# An antibody interface on a Bradyrhizobium DUF6894 protein

A tryptophan, the largest side chain in the binding site, lay on a strand of the DUF6894 domain-containing protein from Bradyrhizobium. The site also took in other strand residues, an aspartate-rich loop and a helical face bearing both hydrophobic and charged side chains.

Target sequence: MTRYFFQITNGAPHDDDVGEELQDDHAAWVCAKRLARDIEDSLHPNGNWQVEVHDASGPVCVLRIQSKMLR

Starting antibody Fv: VH: QVQLVQSGAEVKKPGSSVKVSCKASGYGSSLGSLNWVRQAPGQGLEYLGIILPRFGLTNYNEKFKGRVTITADKSTSTAYMELSSLRSEDTAVYYCARRAYIDPDSDEEDYVWGQGTMVTVSS VL: DVVMTQSPLSLPVTLGQPASISCRSSQSLVSSGGYTRLYWFQQRPGQSPRRLIYQVSNRASGVPDRFSGSGSGTDFTLKISRVEAEDVGVYYCMQHRGGQLTFGQGTKLEIK

Predicted structure:
């Protein structure tokens, strides 16, 4: 079990000071994907969002999300 | 599993405000989004807004013209929905609801609903 | 804004017969990742809504196999192969995309 932290950015950073206890980097990647889906579904369209995951050793993965309504 | 427990019923006068709480428990309960929905007696479901509680990021239904405020307290895993300038048409059951995943390795989604909070607005 | 339109709004059904509920969205619900976040919920009298179908066609755990969902793009269907007395209630489709949750008007299923 390792504690992973999730940072969201849309120009301004939104830090995670709570974290999640997860089994490994793969589980952290799954959580990052799920968070990215929530951001895409839940927040305003026409955004550039980034999800960065890190642990005590440093960065683990990065997901970038761009959404735009084209009508 | 995620469980959502809401605060008790309230009776309010027109022009006042109400604040409903929704306490979450279970795996990943504060990382994903939480939604607020209401249902007037005999009517369908109406969306109020959403919050990502871990981050404080919100999105609101424009219909409410700034009357709704959604907040969260990470230390208690509790979200709040406040509706101001109450009118008789705001009488409804207010629900919190969220997408949840069955376990870390599954893509099986669940949508978990709180038990509802009846808010009655009457003179 | 996405508008979700259900039909019929009232559905009287003979016990043991099939039922079909339509839900249409004003815009395509397919995301760039190929996911369609279209959900079906059942609300029994006096209860909170409960899960039935997620992502168009997947039955949630504990939902009987007589329930099925189908559809794509803008046009979706919930079917009950054989209606039972416990199926009485209001059925809602819901989309979760485009920054908001949007519900159909609801379909009230009753036993004739």
């Amino acid at each position: 079990m390792t504690r992973y932290f999730f940072q969201i950015t849309n120009g301004a950073p939104h830090d995670d000071d709570v974290g999640e206890e997860l089994q490994d980097d793969h589980a952290a990647w799954v959580c990052a994907k799920r968070l990215a889906r929530d951001i895409e579904d839940s927040l305003h369209p026409n955004g550039n969002w980034q999800v960065e995951v890190h642990d005590a050793s440093g960065p683990v993965c990065v997901l970038r999300i761009q959404s735009k309504m084209l009508r | 599993q995620v469980q959502l427990v809401q605060s008790g019923a309230e009776v309010k006068k027109p022009g006042s405000s109400v604040k409903v709480s929704c306490k979450a428990s279970g795996y990943g309960s504060s990382l994903g989004s939480l939604n607020w929905v209401r249902q007037a007696p005999g009517q369908g479901l109406e969306y109020l807004g959403i919050i990502l509680p871990r981050f404080g990021l919100t999105n609101y239904n424009e219909k409410f013209k700034g009357r709704v405020t959604i907040t969260a307290d990470k230390s208690t895993s509790t979200a709040y929905m406040e509706l101001s300038s109450l009118r008789s048409e705001d009488t409804a059951v207010y629900y919190c609801a969220r997408r949840a995943y069955i376990d870390p390795d599954s893509d099986e989604e669940d949508y978990v609903w709180g038990q509802g909070t009846m808010v009655t607005v009457s003179s | 804004d996405v508008v979700m339109t259900q039909s019929p709004l009232s559905l009287p059904v003979t016990l043991g017969q099939p039922a079909s509920i339509s839900c249409r969205s004003s815009q395509s619900l397919v995301s760039s990742g190929g996911y369609t976040r279209l959900y079906w919920f059942q609300q029994r009298p006096g209860q909170s809504p409960r899960r039935l179908i997620y992502q168009v066609s997947n039955r949630a755990s504990g939902v009987p196999d007589r329930f099925s969902g189908s559809g794509s793009g803008t046009d979706f269907t919930l079917k009950i192969s054989r209606v039972e007395a416990e199926d009485v209630g209001v059925y809602y489709c819901m989309q979760h995309r485009g920054g908001q949750l949007t519900f159909g008007q609801g379909t009230k299923l009753e036993i004739k």

Residues were numbered sequentially along each chain, without an antibody numbering scheme. A script chose the mutations and applied them to the best sequence so far, called the working design. All structures, and all gains, losses and neutral effects, were computed rather than measured.

## CDR-H2 and the target's strands

Heavy-chain R54L was predicted to be unfavorable for binding. The CDR-H2 arginine had formed salt bridges with target D16 and E20 and rested against D16 and V18, whereas leucine only touched D16. Heavy-chain S30 picked up a hydrogen bond to target E20, but this apparently could not replace a positive charge among acidic residues. The starting sequence remained the working design.

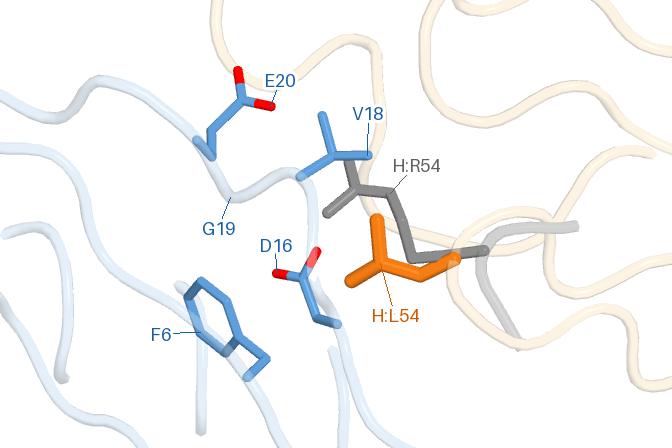
Heavy-chain R54L, with the old side chain in gray, the new one in orange, and target residues including D16, V18 and E20 in blue. In every panel, a dashed line is a polar contact in that particular model; the discussion ignores those that don't recur across predictions.

Heavy-chain F55H and P104F together made a binder predicted to be superior to the working design. Histidine 55 stayed against target I8 and H14, exchanging phenylalanine's wider packing for a hydrogen bond to the target F6 backbone. In CDR-H3, proline 104 had only grazed target V30 and R34, while phenylalanine settled against L22, A27, V30 and C31. Covering that nonpolar surface plausibly helped, although neither mutation was tested alone. Both were carried forward.

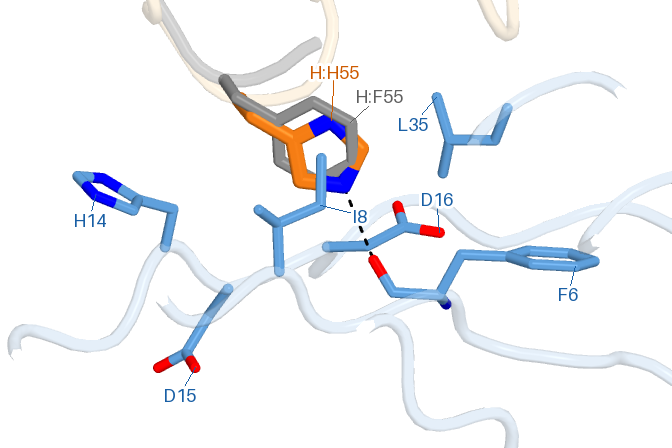
Heavy-chain F55H among target F6, I8, H14, D15, D16 and L35.

The next design combined heavy-chain R54K and L57I with light-chain R97L, and predicted binding was diminished. Lysine preserved the salt bridges to target D16 and E20 and hydrogen-bonded to the G19 backbone, but lacked arginine's packing against V18 and E20. Isoleucine retained leucine's partners, and light-chain position 97 remained marginal to target D41. The reduced packing at heavy-chain position 54 was a possible cause, and the set was discarded.

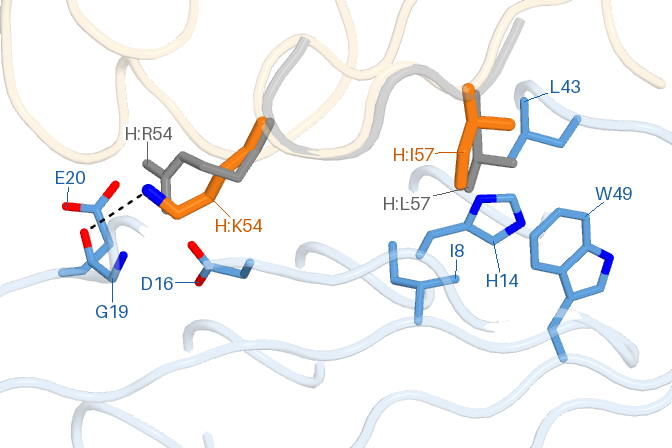
Heavy-chain R54K and L57I with target I8, H14, D16, E20, L43 and W49.

With heavy-chain L57Q, computed affinity fell steeply. Leucine had nestled among target I8, H14, L43 and W49; glutamine reached only the tryptophan. Nearby packing also shifted, with heavy-chain L31 leaving target F6. A polar amide is costly to bury without hydrogen-bond partners, which probably made it a poor match for this largely hydrophobic patch. Leucine was retained.

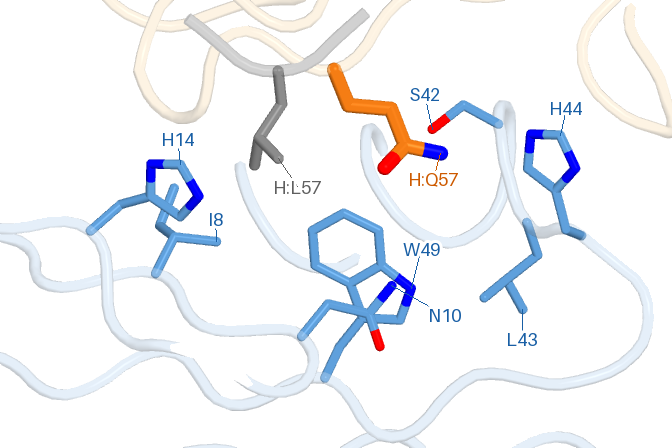
Heavy-chain L57Q beside target I8, H14, L43 and W49.

## The acidic margins and the patch between them

Heavy-chain S30T was favorable in the predictions and entered the working design. Serine and threonine at this CDR-H1 position each made only glancing contact with target E20. Threonine's branched side chain can restrict a loop's conformation, but the contacts themselves did not explain the gain.

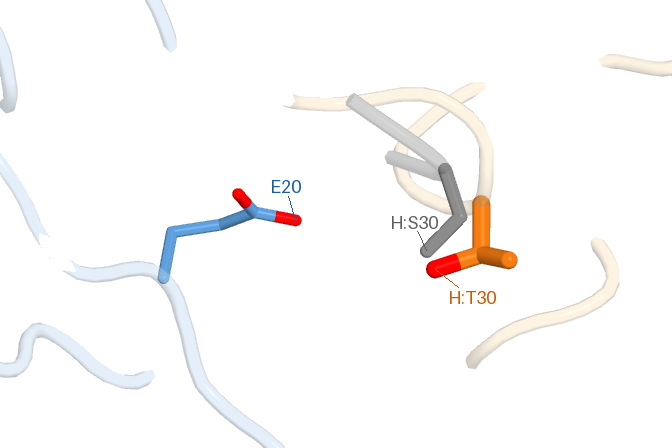
Heavy-chain S30T near target E20.

In terms of modelled binding, light-chain S31N left the antibody about on par with the working design. The CDR-L1 serine had skirted target E40, and asparagine lay just as loosely beside E40 and D41, while light-chain H96 gained packing against target D41. Exchanging small polar residues at the rim seemed to matter little, and the mutation was not kept.

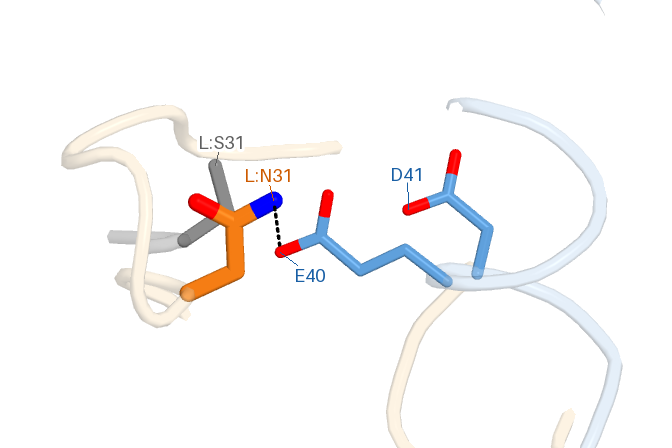
Light-chain S31N near target E40 and D41.

Heavy-chain L57I was then examined alone, and predicted binding was essentially unaffected. Isoleucine met target I8, H14, L43 and W49 just as leucine had, suggesting that the patch accepted either aliphatic shape. This also pointed to heavy-chain R54K or light-chain R97L as the likelier source of the earlier combined loss. Leucine stayed in place.

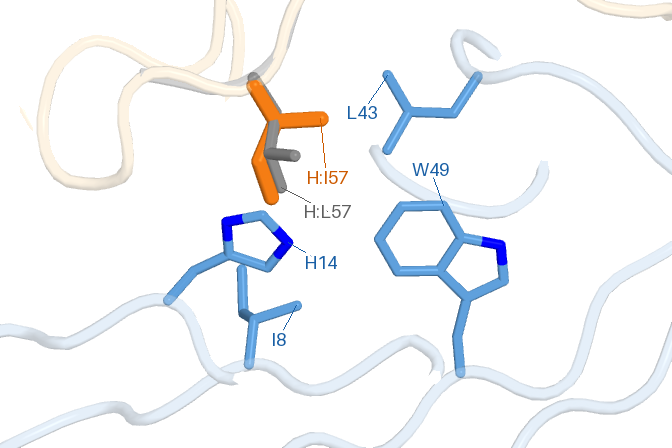
Heavy-chain L57I among target I8, H14, L43 and W49.

With heavy-chain R54E, the expected affinity dropped sharply. Glutamate removed the salt bridges to target D16 and E20 and placed a negative charge close to D16. Heavy-chain L31 also lost its hold on target F6 and L35, although heavy-chain T30 gained a hydrogen bond to target E20. Repulsion added to lost attraction would explain a larger penalty than leucine had incurred at position 54. Arginine was kept.

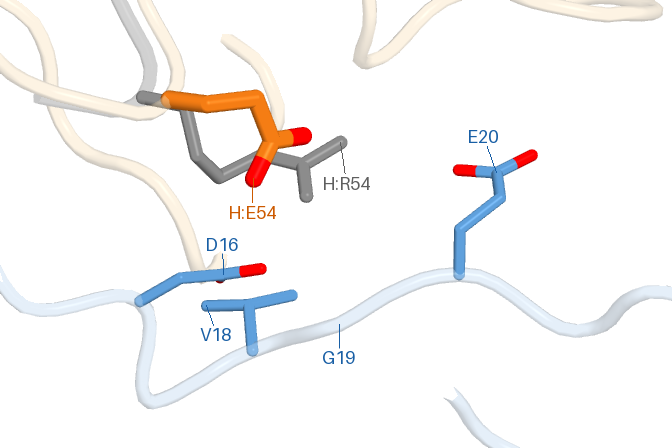
Heavy-chain R54E beside target D16, V18, G19 and E20.

## The helical face and its flanks

The combination of heavy-chain L31N and F104Y with light-chain S32N was predicted to be strongly unfavorable. Asparagine 31 traded hydrophobic contact with target F6 and L35 for a hydrogen bond to E20. Tyrosine 104 bonded to target Q23 and still touched A27, but left L22, V30 and C31. Light-chain N32 lacked serine's hydrogen bonds to target E40. The new polar contacts apparently did not offset these losses, though the blame could not be apportioned. None of the mutations was retained.

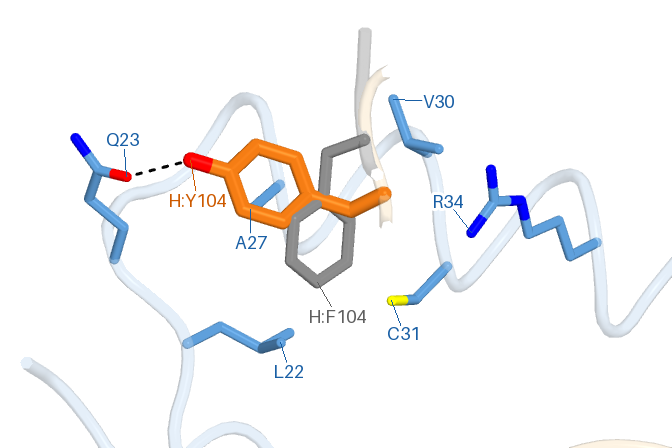
Heavy-chain F104Y with target L22, Q23, A27, V30 and C31.

Heavy-chain I50L and D103F gave a binder roughly level with the working design in predicted binding. Leucine 50 lay against target S42 as isoleucine had. Position 103 bonded to target R34 through its backbone, which may explain why so drastic a side-chain exchange was tolerated. The working design was unchanged.

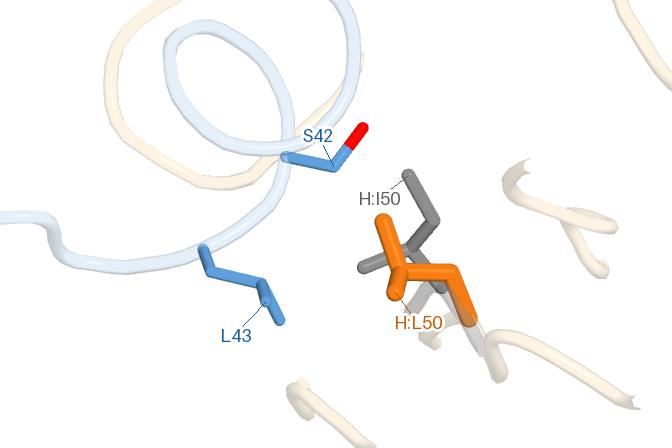
Heavy-chain I50L beside target S42 and L43.

Heavy-chain G28I and F104P were examined together with light-chain R97F, and modelled binding was reduced. Restoring proline gave up the packing against target L22, A27, V30 and C31. Isoleucine 28 found no stable partner where glycine had brushed target E20, and light-chain position 97 still scarcely reached target D41. Loss of the heavy-chain F104 ring was the most plausible cause, though it was not isolated. The design was set aside.

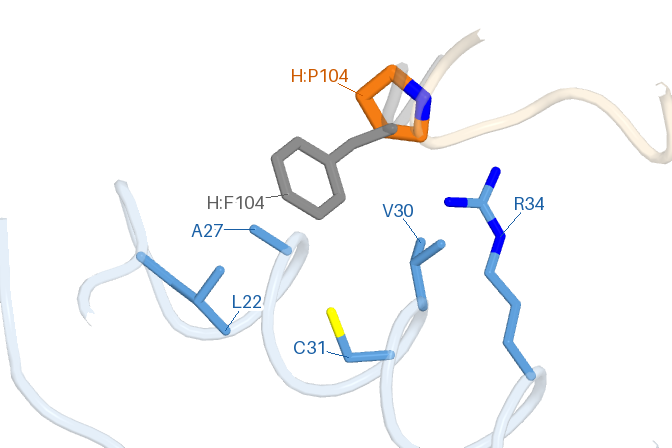
Heavy-chain F104P with target L22, A27, V30, C31 and R34.

With heavy-chain R54S and F104L and light-chain S32R, predicted affinity fell far below that of the working design. Serine, short and neutral, could not reproduce the salt bridges to target D16 and E20. Leucine 104 touched target A27 and V30 and made a backbone hydrogen bond to R34, but missed L22 and C31. Light-chain R32 lost the hydrogen bonds to target E40. Any of these losses could have contributed, and the set was dropped.

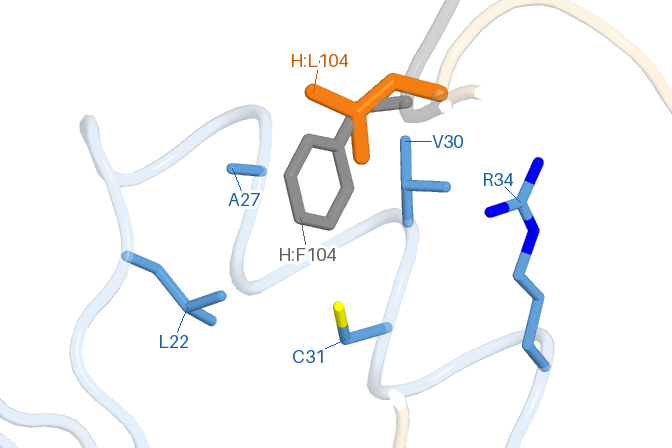
Heavy-chain F104L with target L22, A27, V30, C31 and R34.

Heavy-chain H55Y had no appreciable effect on computed binding. Tyrosine preserved the hydrogen bond to the target F6 backbone and the contact with I8 and H14, and extended to D15, D16 and L35. Heavy-chain Y101 and E109 gained polar contacts with target R37, while heavy-chain R54 lost packing against target E20. The broader contact brought no evident advantage, so histidine remained.

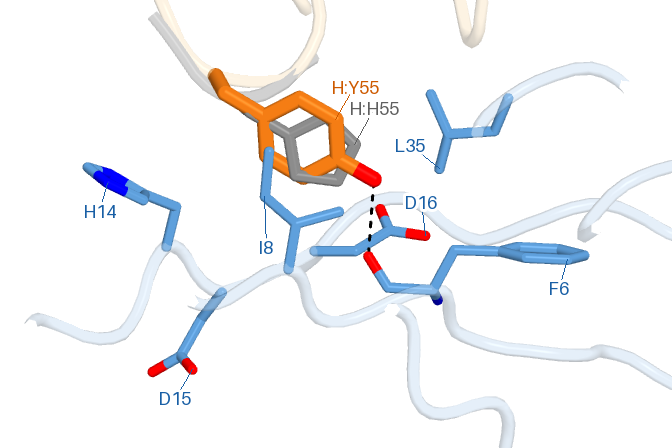
Heavy-chain H55Y among target F6, I8, H14, D15, D16 and L35.

Heavy-chain R99L and F104L with light-chain S31Q produced a binder expected to be markedly inferior to the working design. The CDR-H3 arginine had formed salt bridges with target D38 and D41, whereas leucine 99 made no lasting contact. Leucine 104 this time only skimmed target V30 and R34. Light-chain Q31 gained a hydrogen bond to target D41, seemingly too little to offset losing charge pairing and aromatic packing together. Nothing was carried forward.

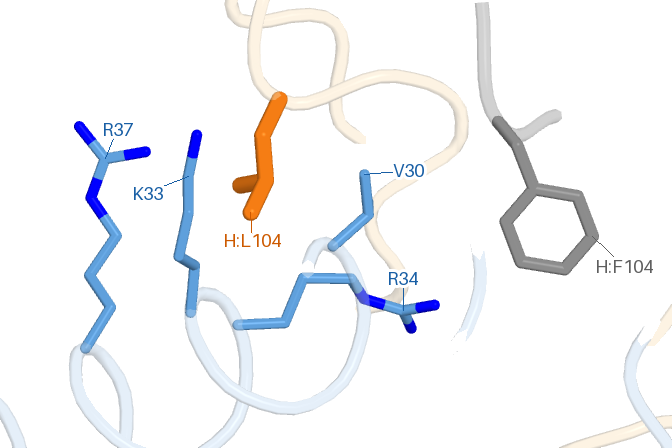
Heavy-chain F104L near target V30, K33, R34 and R37, with the old binder superimposed on the new pose.

## CDR-H2, CDR-L3 and the surroundings of target S42

When heavy-chain N59Q was examined, predicted binding was little changed. Asparagine had hydrogen-bonded to the target S42 backbone. The longer glutamine bonded to the backbone of target H44 instead and leaned on target L43, which heavy-chain L57 relinquished. The exchange appeared about even, and asparagine was kept.

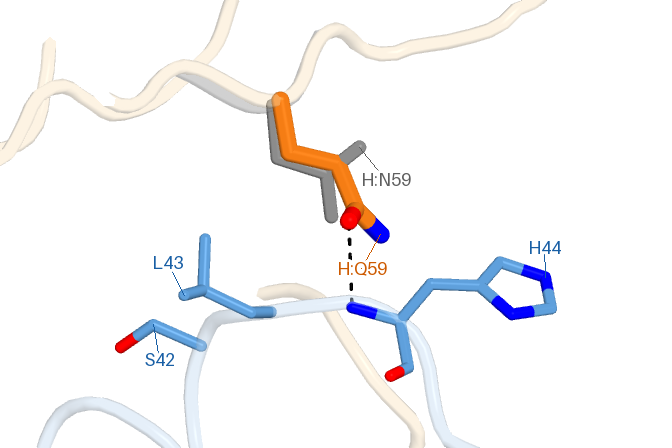
Heavy-chain N59Q beside target S42, L43 and H44.

With heavy-chain R54Y and T58M, modelled affinity declined severely. The complex could not be placed reliably, so no new contacts could be assigned. Arginine had paired with target D16 and E20, whereas threonine had hardly touched target L43. Loss of the charge would fit the other substitutions at position 54, but a contribution from methionine could not be excluded. Both mutations were rejected.

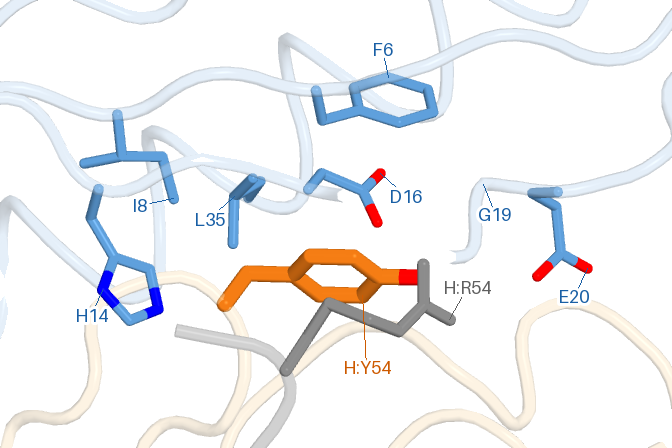
Heavy-chain R54Y with target residues including F6, D16, G19 and E20.

Light-chain H96Q, R97G and G98F were jointly predicted to be favorable and joined the working design. Glutamine gave up histidine's hydrogen bond to target S42, and all three CDR-L3 residues lay only at the fringe of target D41. The other changes centered on target R37, which no longer sat close to the like charge of light-chain R37. It hydrogen-bonded to heavy-chain Y101 and rested against heavy-chain R99, itself positive. The benefit may therefore have been indirect, and no single mutation could be credited.

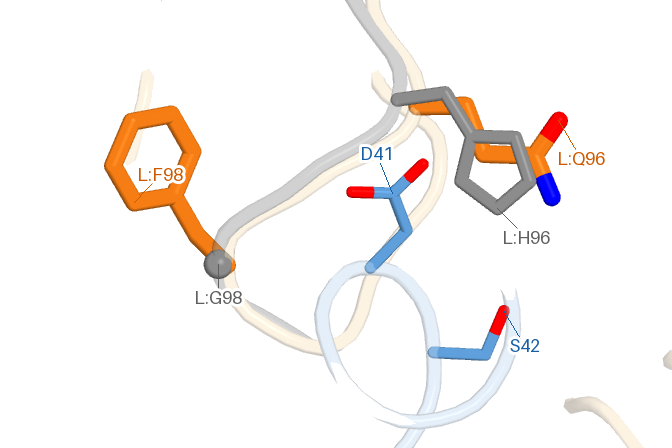
Light-chain H96Q and G98F near target D41 and S42.

Heavy-chain N59L and Y101Q made the antibody far inferior to the working design in predicted binding. Leucine 59 touched target L43 but could not hydrogen-bond to the S42 backbone. Glutamine 101 stayed against target R34 yet lost tyrosine's hydrogen bond to target R37. Either missing bond, or both, could have been responsible, and neither mutation was kept.

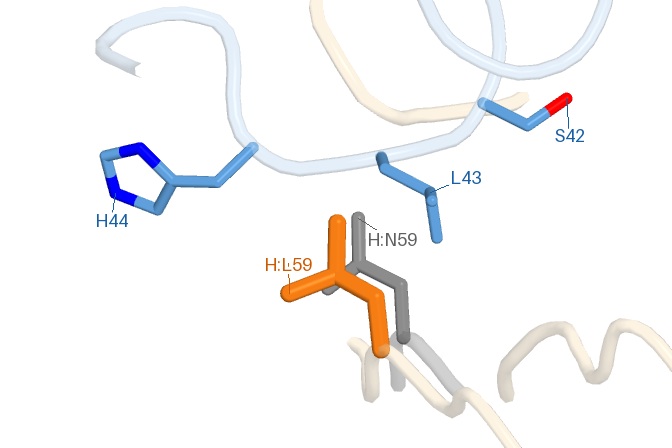
Heavy-chain N59L beside target S42, L43 and H44.

## The interface as a whole

The best design carried heavy-chain S30T, F55H and P104F and light-chain H96Q, R97G and G98F. It was predicted to bind far better than the starting antibody, and its interface was modelled with confidence.

Final sequence: VH: QVQLVQSGAEVKKPGSSVKVSCKASGYGSTLGSLNWVRQAPGQGLEYLGIILPRHGLTNYNEKFKGRVTITADKSTSTAYMELSSLRSEDTAVYYCARRAYIDFDSDEEDYVWGQGTMVTVSS VL: DVVMTQSPLSLPVTLGQPASISCRSSQSLVSSGGYTRLYWFQQRPGQSPRRLIYQVSNRASGVPDRFSGSGSGTDFTLKISRVEAEDVGVYYCMQQGFGQLTFGQGTKLEIK

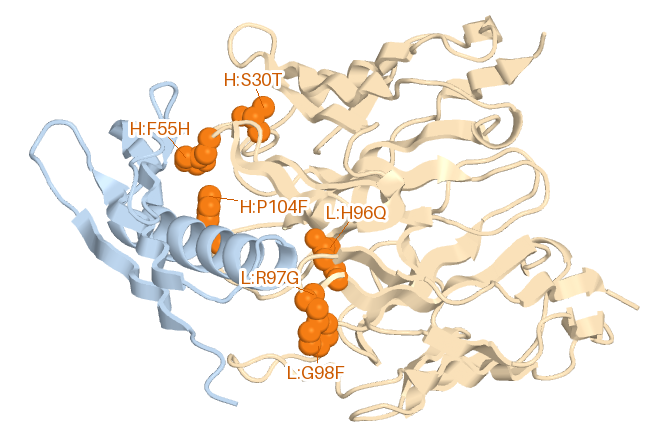
The final complex, with the target in pale blue, the binder in pale orange and side chains that differ from the start as orange spheres.

The predictions favored positive charge opposite the target's acidic clusters. The firmest case was arginine at heavy-chain position 54, facing target D16 and E20: every design that replaced it fared worse, including one with lysine. Heavy-chain R99 appeared to serve target D38 and D41 similarly, though it was changed only in combination.

They also favored hydrophobic side chains on the nonpolar patches, notably leucine or isoleucine at heavy-chain position 57, against target I8, L43 and W49. Combined mutations suggested a preference for phenylalanine at heavy-chain position 104, over target L22, A27, V30 and C31, and for leucine at heavy-chain position 31, against target F6 and L35.

Around these anchors, the preferred designs kept hydrogen-bonding groups: histidine or tyrosine at heavy-chain position 55 and an amide at 59 for the target backbone, heavy-chain Y101 for target R37, and light-chain S32 for target E40. The changes to avoid, on these predictions, were an acidic or neutral residue at heavy-chain position 54, a polar amide at heavy-chain position 57, and combinations that surrendered hydrophobic packing or salt bridges for peripheral hydrogen bonds.